# Tuning an antibody against a Limnohabitans copper-binding protein

The target is a copper-binding protein from an unclassified Limnohabitans bacterium, possibly just one domain of it.

Target sequence: MVKFLKPMLSVLVLCGGLSCGMTGMAQTAPQTPQTRSSAAAFTEAEVKKVDLSTGKVTLRHGEIKSLDMPPMTMVFTVKDKSLLQGVVAGDQVRFVVVSENGKLVITELVK

The starting binder is an antibody Fv, numbered sequentially along each chain: VH: QVQLQQSGADLVRPGASVKLSCTASGFDIKDYWLHWVKQRPEQGLEWIGRINQWKRNTKYAPKFQDKATLTADTSSNTAYLQLSSLTSEDTAVYYCGRFYDESSWGQGTTLTVSS VL: DIVMTQSQKLMSTSVGDRVSITCKASQIVSVFLAWYQQKPGQSPKPLIYLASNRNTGVPDRFTGSGSGTDFTLTINNVQSDDLADYFCLQMHKAPYTFGAGTKLELK

Predicted structure:
Amino acid sequence: MVKFLKPMLSVLVLCGGLSCGMTGMAQTAPQTPQTRSSAAAFTEAEVKKVDLSTGKVTLRHGEIKSLDMPPMTMVFTVKDKSLLQGVVAGDQVRFVVVSENGKLVITELVK
Amino acid sequence: QVQLQQSGADLVRPGASVKLSCTASGFDIKDYWLHWVKQRPEQGLEWIGRINQWKRNTKYAPKFQDKATLTADTSSNTAYLQLSSLTSEDTAVYYCGRFYDESSWGQGTTLTVSS
Amino acid sequence: DIVMTQSQKLMSTSVGDRVSITCKASQIVSVFLAWYQQKPGQSPKPLIYLASNRNTGVPDRFTGSGSGTDFTLTINNVQSDDLADYFCLQMHKAPYTFGAGTKLELK
Repeated sequence: MVKFLKPMLSVLVLCGGLSCGMTGMAQTAPQTPQTRSSAAAFTEAEVKKVDLSTGKVTLRHGEIKSLDMPPMTMVFTVKDKSLLQGVVAGDQVRFVVVSENGKLVITELVK
Repeated sequence: QVQLQQSGADLVRPGASVKLSCTASGFDIKDYWLHWVKQRPEQGLEWIGRINQWKRNTKYAPKFQDKATLTADTSSNTAYLQLSSLTSEDTAVYYCGRFYDESSWGQGTTLTVSS
Repeated sequence: DIVMTQSQKLMSTSVGDRVSITCKASQIVSVFLAWYQQKPGQSPKPLIYLASNRNTGVPDRFTGSGSGTDFTLTINNVQSDDLADYFCLQMHKAPYTFGAGTKLELK
């Protein structure tokens, strides 16, 4: 049985009698830009209806910035019907939609 | 089946107000934008505005901003278009509509403004 | 406002033909373009949403194409039941605006 000891070691910094009044310390670190994340491509939605036989799902979704699409409720086609397995009305989901040859297709959908 | 049932034809006098109704079946209006459209033979189709209860939001075409008021009652699943200060220019067929897949237009309400 | 132009007001055709009805936007509307059919005395019937997606119950012979500013409704194998007015609607930027329509009639 592996015991995880809390690696809580307060580093006691003994700043000796040499008080570093000012060092050539680097400038304030710039704020790190948010790293790349597939979450930036995801849109939040509530599932309103699922049609597994046609691979369609009705979503009440937030803004889809990549498409300049405002919040609305609409029917989407999924790229793969397996994306809808276990998805039911009332679920809160995140999804990615892309344009393929002028058609809007859901490529990812997760709870 | 998505359907929109509109109120019947109305004949009104200039200067009056009228409230047209649009009752939805097959979906809850709280989840969708409902749109209103005016149709006249010589001026074609003109978008009046849209409403939803989900975002508690209403948007009007500038031409109709002082003419039309959109409201909705989710308990009766009904949307309303109120038109004020009626003139002969308001004589038209008025439609409510839900757009996108499963979209539907109501059957239209003919409004006649005549002295 | 975005002007939607349907350059052909009237098109004559025969049963079995292929017809292409065009709609041009004065500004980019992305894919926010719908097509409707309307017969005299009836409300508009939805055909296409988001430029290329058929509404439920619309026959496969109706296809929508285009994005940006140039859009086409194609009717393959025209049937007599297809004789109607056809118009587009942009829903990218309010106020949403309609084309003036294209009437399809038999020769």

The site spans strands carrying target Lys48, Arg60, Met72 to Val75 and Leu104, loops containing Asp68 to Pro71 and Gly102, and the helical Leu67. All structures and binding effects here are computed, with no experimental measurements. Each variant is compared with the template, the best design so far.

## Light-chain H92R

How does H92R compare with the template in affinity?

Prediction: It matches it closely. In CDR-L3, His92 rests against target Asp68. Arginine could pair with that acid, but it only grazes Leu67 and Asp68, forming no salt bridge. The template stays.

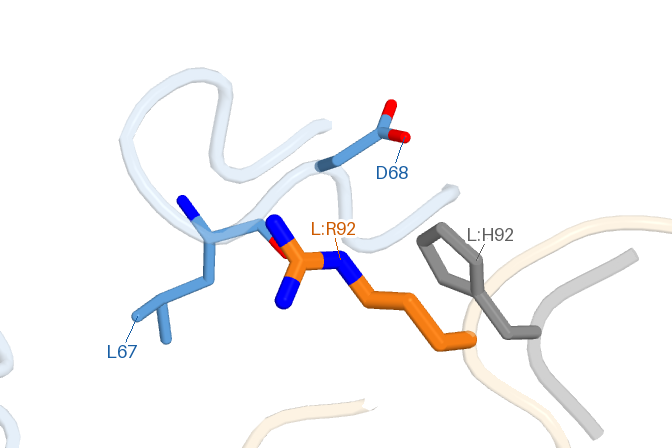
Light-chain H92R by target Leu67 and Asp68, with the old side chain gray, the new one orange and target residues blue. These views use one predicted model apiece and draw its polar contacts as dashes; the text goes by what most predictions agree on, which may be fewer bonds.

## Heavy-chain D31T

Is the binder improved by D31T?

Prediction: It appears not; binding worsens. Asp31 in CDR-H1 forms salt bridges with target Lys48 and Arg60. Neutral threonine keeps only the backbone hydrogen bond to Thr73. Light-chain contacts also shift, but the lost charge pairing is the likely cost.

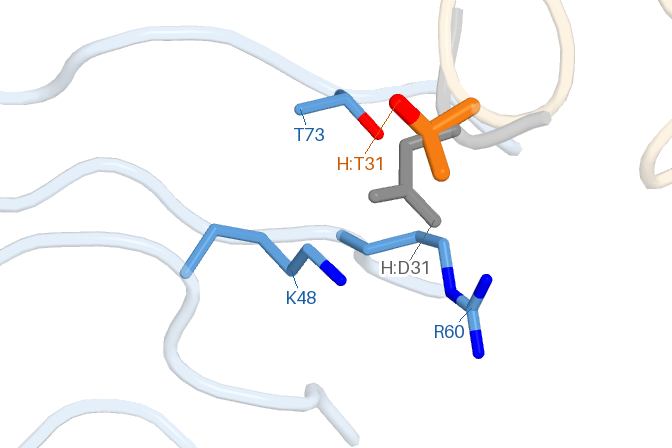
Heavy-chain D31T with target Lys48, Arg60 and Thr73.

## Heavy-chain Y32T with light-chain F32H and Y49Q

Do these mutations make the binder stickier?

Prediction: No, far less sticky. In the template, heavy-chain Tyr32 lies against target Thr73, light-chain Phe32 covers Asp68 and Met69, and framework Tyr49 brushes Met74. With smaller, polar replacements, the binder cannot be placed reliably. Lost aromatic surface may be responsible, though no single mutation can be blamed.

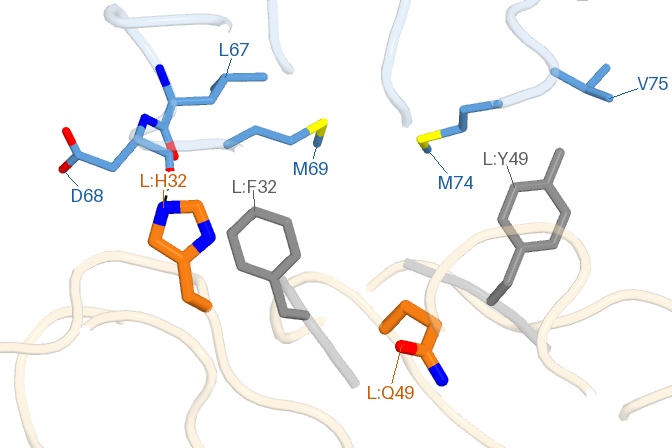
Light-chain F32H and Y49Q with target Asp68, Met69 and Met74.

## Heavy-chain S103A with light-chain V31I

How does this pair compare in affinity?

Prediction: It outperforms the template. Heavy-chain position 103 in CDR-H3 makes no lasting target contact as either residue. In CDR-L1, Val31 has none either, while the longer isoleucine just reaches target Leu104. That hydrophobic touch may help, but it is too faint to explain much. Both mutations enter the template.

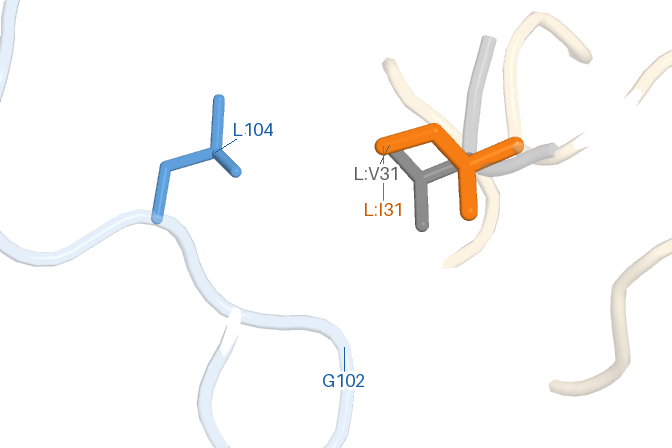
Light-chain V31I near target Gly102 and Leu104.

## Heavy-chain Y32E with light-chain Y49T

Is the binder improved by Y32E and Y49T?

Prediction: It appears not; binding worsens sharply. Heavy-chain Glu32 only skims target Thr73, where tyrosine sat snugly, and light-chain Thr49 loses the faint touch on Met74. The binder shifts, and light-chain Phe32 loses Asp68 while Leu50 loses Met69 and Met74. One or both tyrosines probably help seat the antibody.

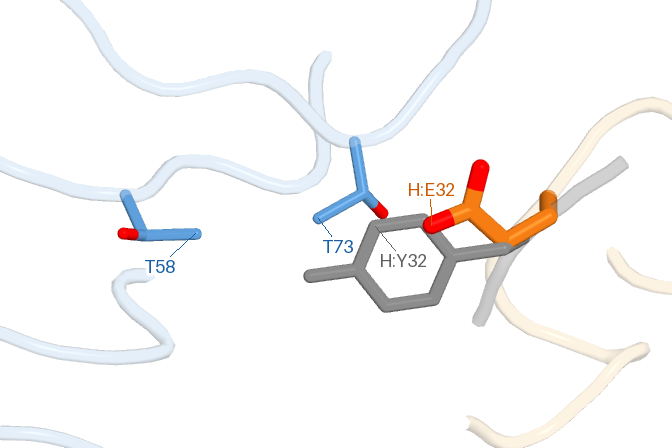
Heavy-chain Y32E with target Thr58 and Thr73.

## Heavy-chain Y100N with light-chain N53H

Do Y100N and N53H make the binder stickier?

Prediction: No, less sticky. In CDR-H3, Asn100 trades tyrosine's contact with target Met72 for a hydrogen bond to the Thr73 backbone, and neighboring Asp101 loses Val75. In CDR-L2, His53 hydrogen-bonds to the backbone of Gly102, which asparagine only brushed. The new polar bonds may not repay the lost hydrophobic contact.

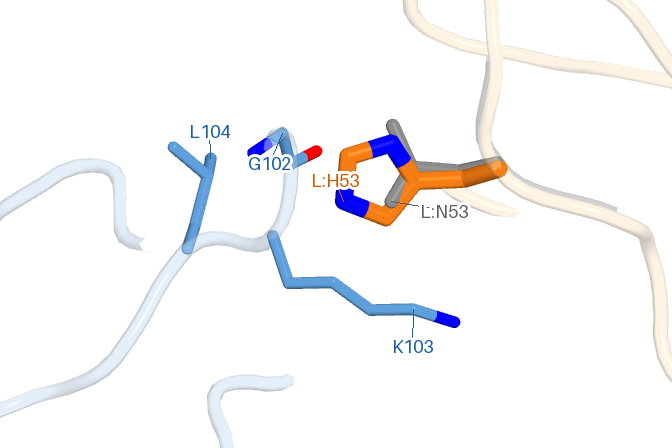
Light-chain N53H near target Gly102 and Lys103, with the old binder laid onto the new pose.

## Light-chain L50I

How does L50I compare in affinity?

Prediction: It is about level with the template. Leu50 in CDR-L2 contacts target Met69 and Met74, while its isomer isoleucine keeps only Met74. The Met69 contact seems dispensable here. Leucine stays.

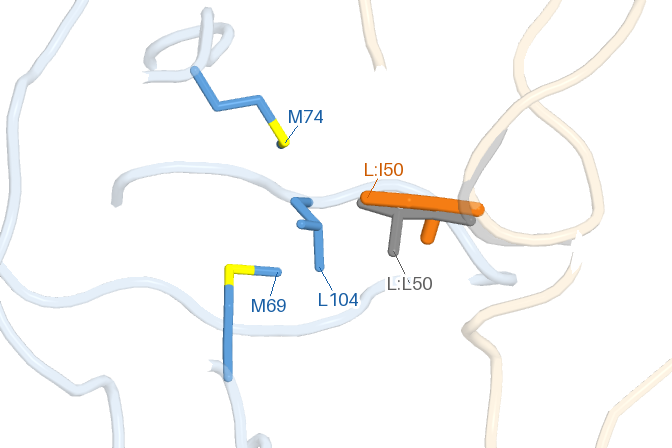
Light-chain L50I with target Met69, Met74 and Leu104.

## Light-chain L50Y and H92T

Is the binder improved by L50Y and H92T?

Prediction: It appears not; binding weakens. Tyr50 keeps target Met74 and exchanges Met69 for Leu104, while the short Thr92 hardly reaches Asp68. Light-chain Phe32 also loses Asp68, and heavy-chain Asp101 loses Met74 and Val75. Either mutation could be behind this loosening.

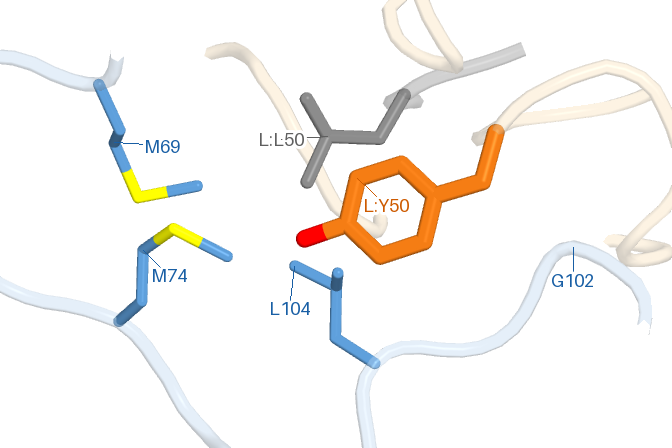
Light-chain L50Y with target Met69, Met74 and Leu104.

## Heavy-chain D101A

Does D101A make the binder stickier?

Prediction: No, about equally sticky. Asp101 in CDR-H3 lies against target Met74 and Val75, and alanine retains Val75. The acid has no salt bridge to lose, which may explain the tolerance. Aspartate stays.

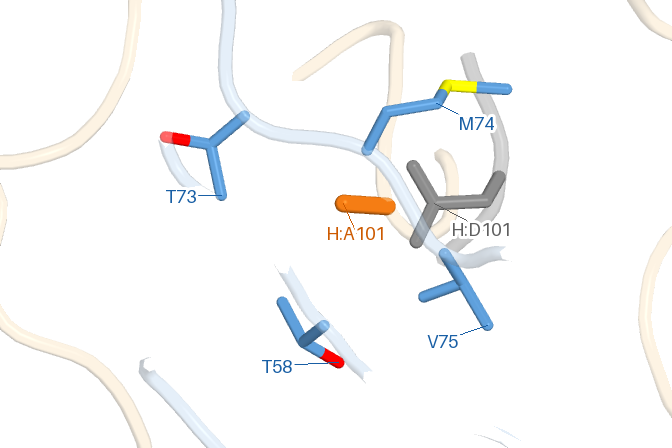
Heavy-chain D101A with target Met74 and Val75, the old binder laid onto the new pose.

## Heavy-chain D31E

How does D31E compare in affinity?

Prediction: It falls short of the template. Glutamate preserves the salt bridges to target Lys48 and Arg60 and the backbone bond to Thr73. However, it no longer nestles against Arg60, and light-chain Leu50 loses Met69. Charge alone seems insufficient, and aspartate's shorter reach probably fits better.

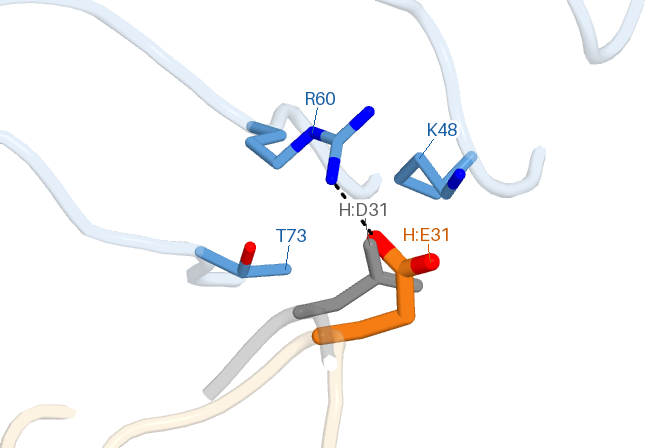
Heavy-chain D31E with target Lys48, Arg60 and Thr73.

## Heavy-chain D31E with light-chain S52N

Is the binder improved by D31E together with S52N?

Prediction: It appears not; binding worsens. Heavy-chain Glu31 again keeps its salt bridges but loses the close fit against target Arg60. In CDR-L2, Asn52 retains serine's hydrogen bonds to Gly102 and Lys103 and sits closer against both. That added contact does not rescue the variant.

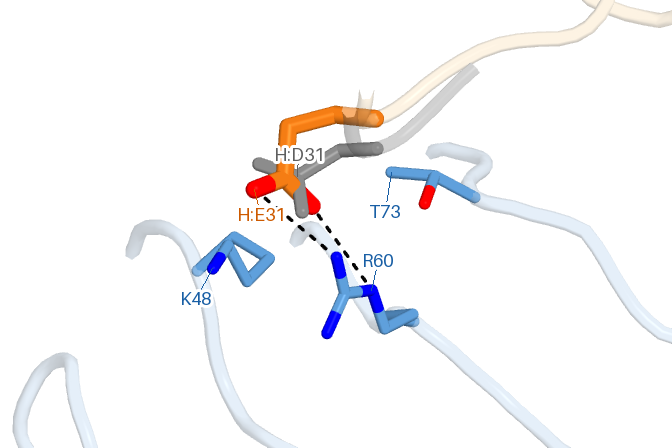
Heavy-chain D31E, from the paired variant, beside target Lys48, Arg60 and Thr73.

## Heavy-chain W54F

Does W54F make the binder stickier?

Prediction: No, less sticky. Trp54 in CDR-H2 spreads across target Arg60, Pro71 and Met72. Phenylalanine holds only Arg60, and neighboring Lys55 loses Pro71 too. This patch appears to need tryptophan's broader ring system.

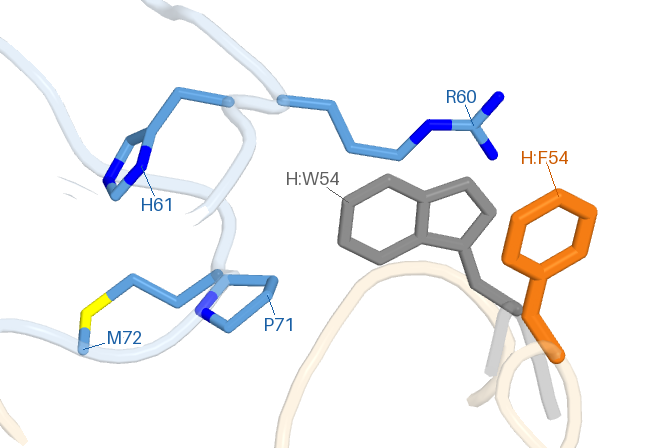
Heavy-chain W54F with target Arg60, Pro71 and Met72.

## Light-chain Y96L

How does Y96L compare in affinity?

Prediction: It outperforms the template. Neither residue at this CDR-L3 position makes lasting target contact, so the effect is probably indirect. Light-chain Lys93 gains a salt bridge with target Asp68 and Ile31 settles against Leu104. Meanwhile, light-chain Phe32 loses Asp68, Leu50 loses Met69, and heavy-chain Asp101 loses its snug fit against Val75. Y96L joins the template.

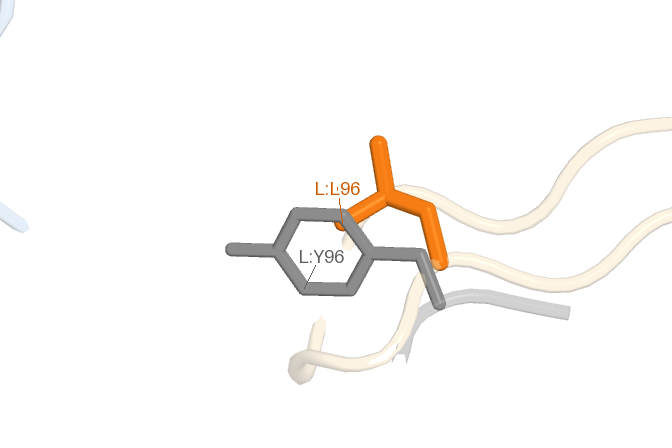
Light-chain Y96L, with no target residue close enough to be drawn.

## Heavy-chain D101E with light-chain F32V

Is the binder improved by D101E and F32V?

Prediction: It appears not; binding becomes much worse. Heavy-chain Glu101 keeps aspartate's contact with target Met74 and its hydrogen bond to the Val75 backbone. Light-chain Val32 gives up Met69 and only skims Asp68, and the Lys93 salt bridge disappears. Losing the aromatic ring is a plausible cause, but the longer acid could also contribute.

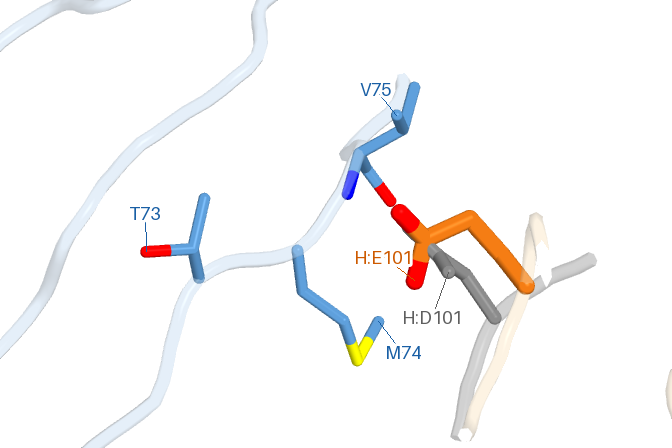
Heavy-chain D101E with target Thr73, Met74 and Val75.

## Heavy-chain T58I with light-chain H92R

Do T58I and H92R make the binder stickier?

Prediction: No, about equally sticky. Heavy-chain position 58 in CDR-H2 stays clear of the target. Light-chain Arg92 keeps histidine's contact with target Asp68 and adds a salt bridge, but Lys93 loses its own, so the changes may cancel. Neither mutation is kept.

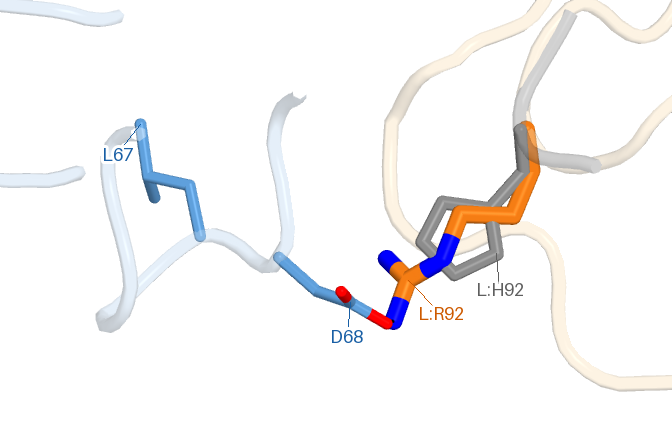
Light-chain H92R, from the variant with T58I, by target Leu67 and Asp68.

## Heavy-chain N52L and N57E with light-chain H92R

How does this combination compare in affinity?

Prediction: It outperforms the template. In CDR-H2, Leu52 lightly touches target Pro71, which asparagine did not, while position 57 remains out of contact. Light-chain Arg92 rests against Asp68 as histidine did, and the Lys93 salt bridge is lost. H92R was neutral earlier, which hints at the heavy-chain mutations, though the contacts explain little. All three enter the template.

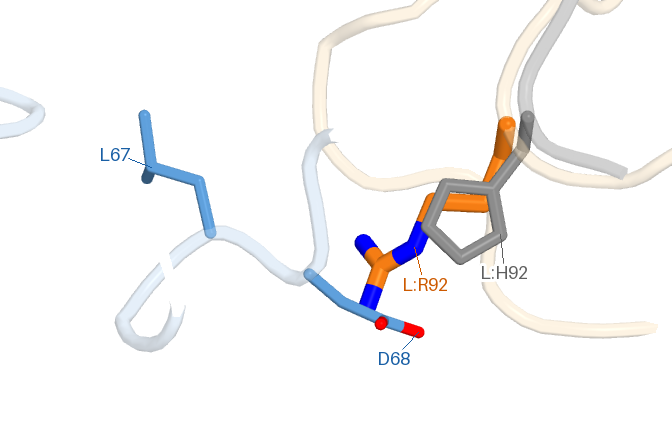
Light-chain H92R, from the variant with N52L and N57E, by target Leu67 and Asp68.

## Light-chain L50F

Is the binder improved by L50F?

Prediction: It appears not; little changes. Leu50 now only brushes target Met74, Gly102 and Leu104. Phenylalanine sits more firmly against Met74 and Leu104, but light-chain Ile31 loses Gly102, perhaps offsetting the gain. Leucine stays.

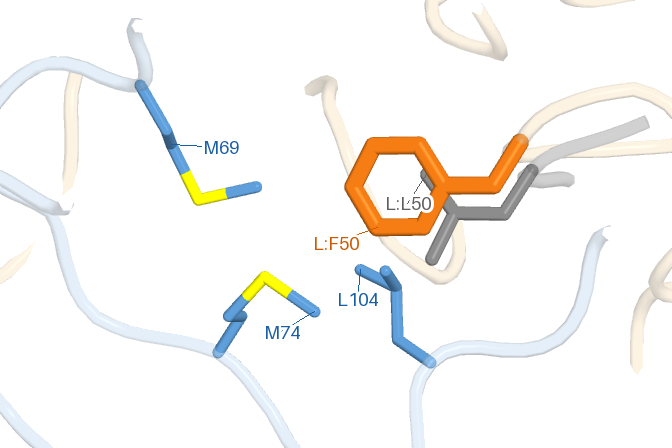
Light-chain L50F with target Met69, Met74 and Leu104.

## The best design

The best design carries heavy-chain N52L, N57E and S103A with light-chain V31I, H92R and Y96L. It is predicted to bind far better than the start, with a confidently modelled interface.

Final sequence: VH: QVQLQQSGADLVRPGASVKLSCTASGFDIKDYWLHWVKQRPEQGLEWIGRILQWKRETKYAPKFQDKATLTADTSSNTAYLQLSSLTSEDTAVYYCGRFYDEASWGQGTTLTVSS VL: DIVMTQSQKLMSTSVGDRVSITCKASQIVSIFLAWYQQKPGQSPKPLIYLASNRNTGVPDRFTGSGSGTDFTLTINNVQSDDLADYFCLQMRKAPLTFGAGTKLELK

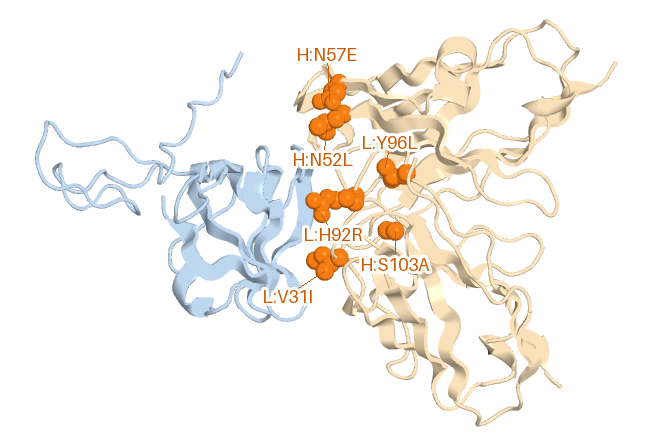
The whole final complex, target pale blue and binder pale orange, with side chains that differ from the start as orange spheres.

## What this target wants

The predictions favor a short acid at heavy-chain 31, facing target Lys48 and Arg60, and tryptophan at heavy-chain 54, beside Arg60 and Pro71. These have the clearest support from single mutations.

They also favor aromatics along the target's methionine-rich stretch: heavy-chain Tyr32 at Thr73, Tyr100 at Met72, and light-chain Phe32 at Met69, although each was changed only in combination. Heavy-chain Trp33, never varied, contacts Met72 and the Pro71 backbone.

Light-chain 50 accepts leucine, isoleucine or phenylalanine near Met74, light-chain 92 histidine or arginine at Asp68, and heavy-chain 101 aspartate or alanine. The gains come with modest changes around this core, including light-chain Leu96 and, alongside other mutations, light-chain Ile31 and heavy-chain Leu52.

The predictions argue against neutralizing or lengthening heavy-chain Asp31, shrinking Trp54, or stripping aromatics from the contact surface. An extra hydrogen bond or salt bridge does not by itself promise better modelled binding.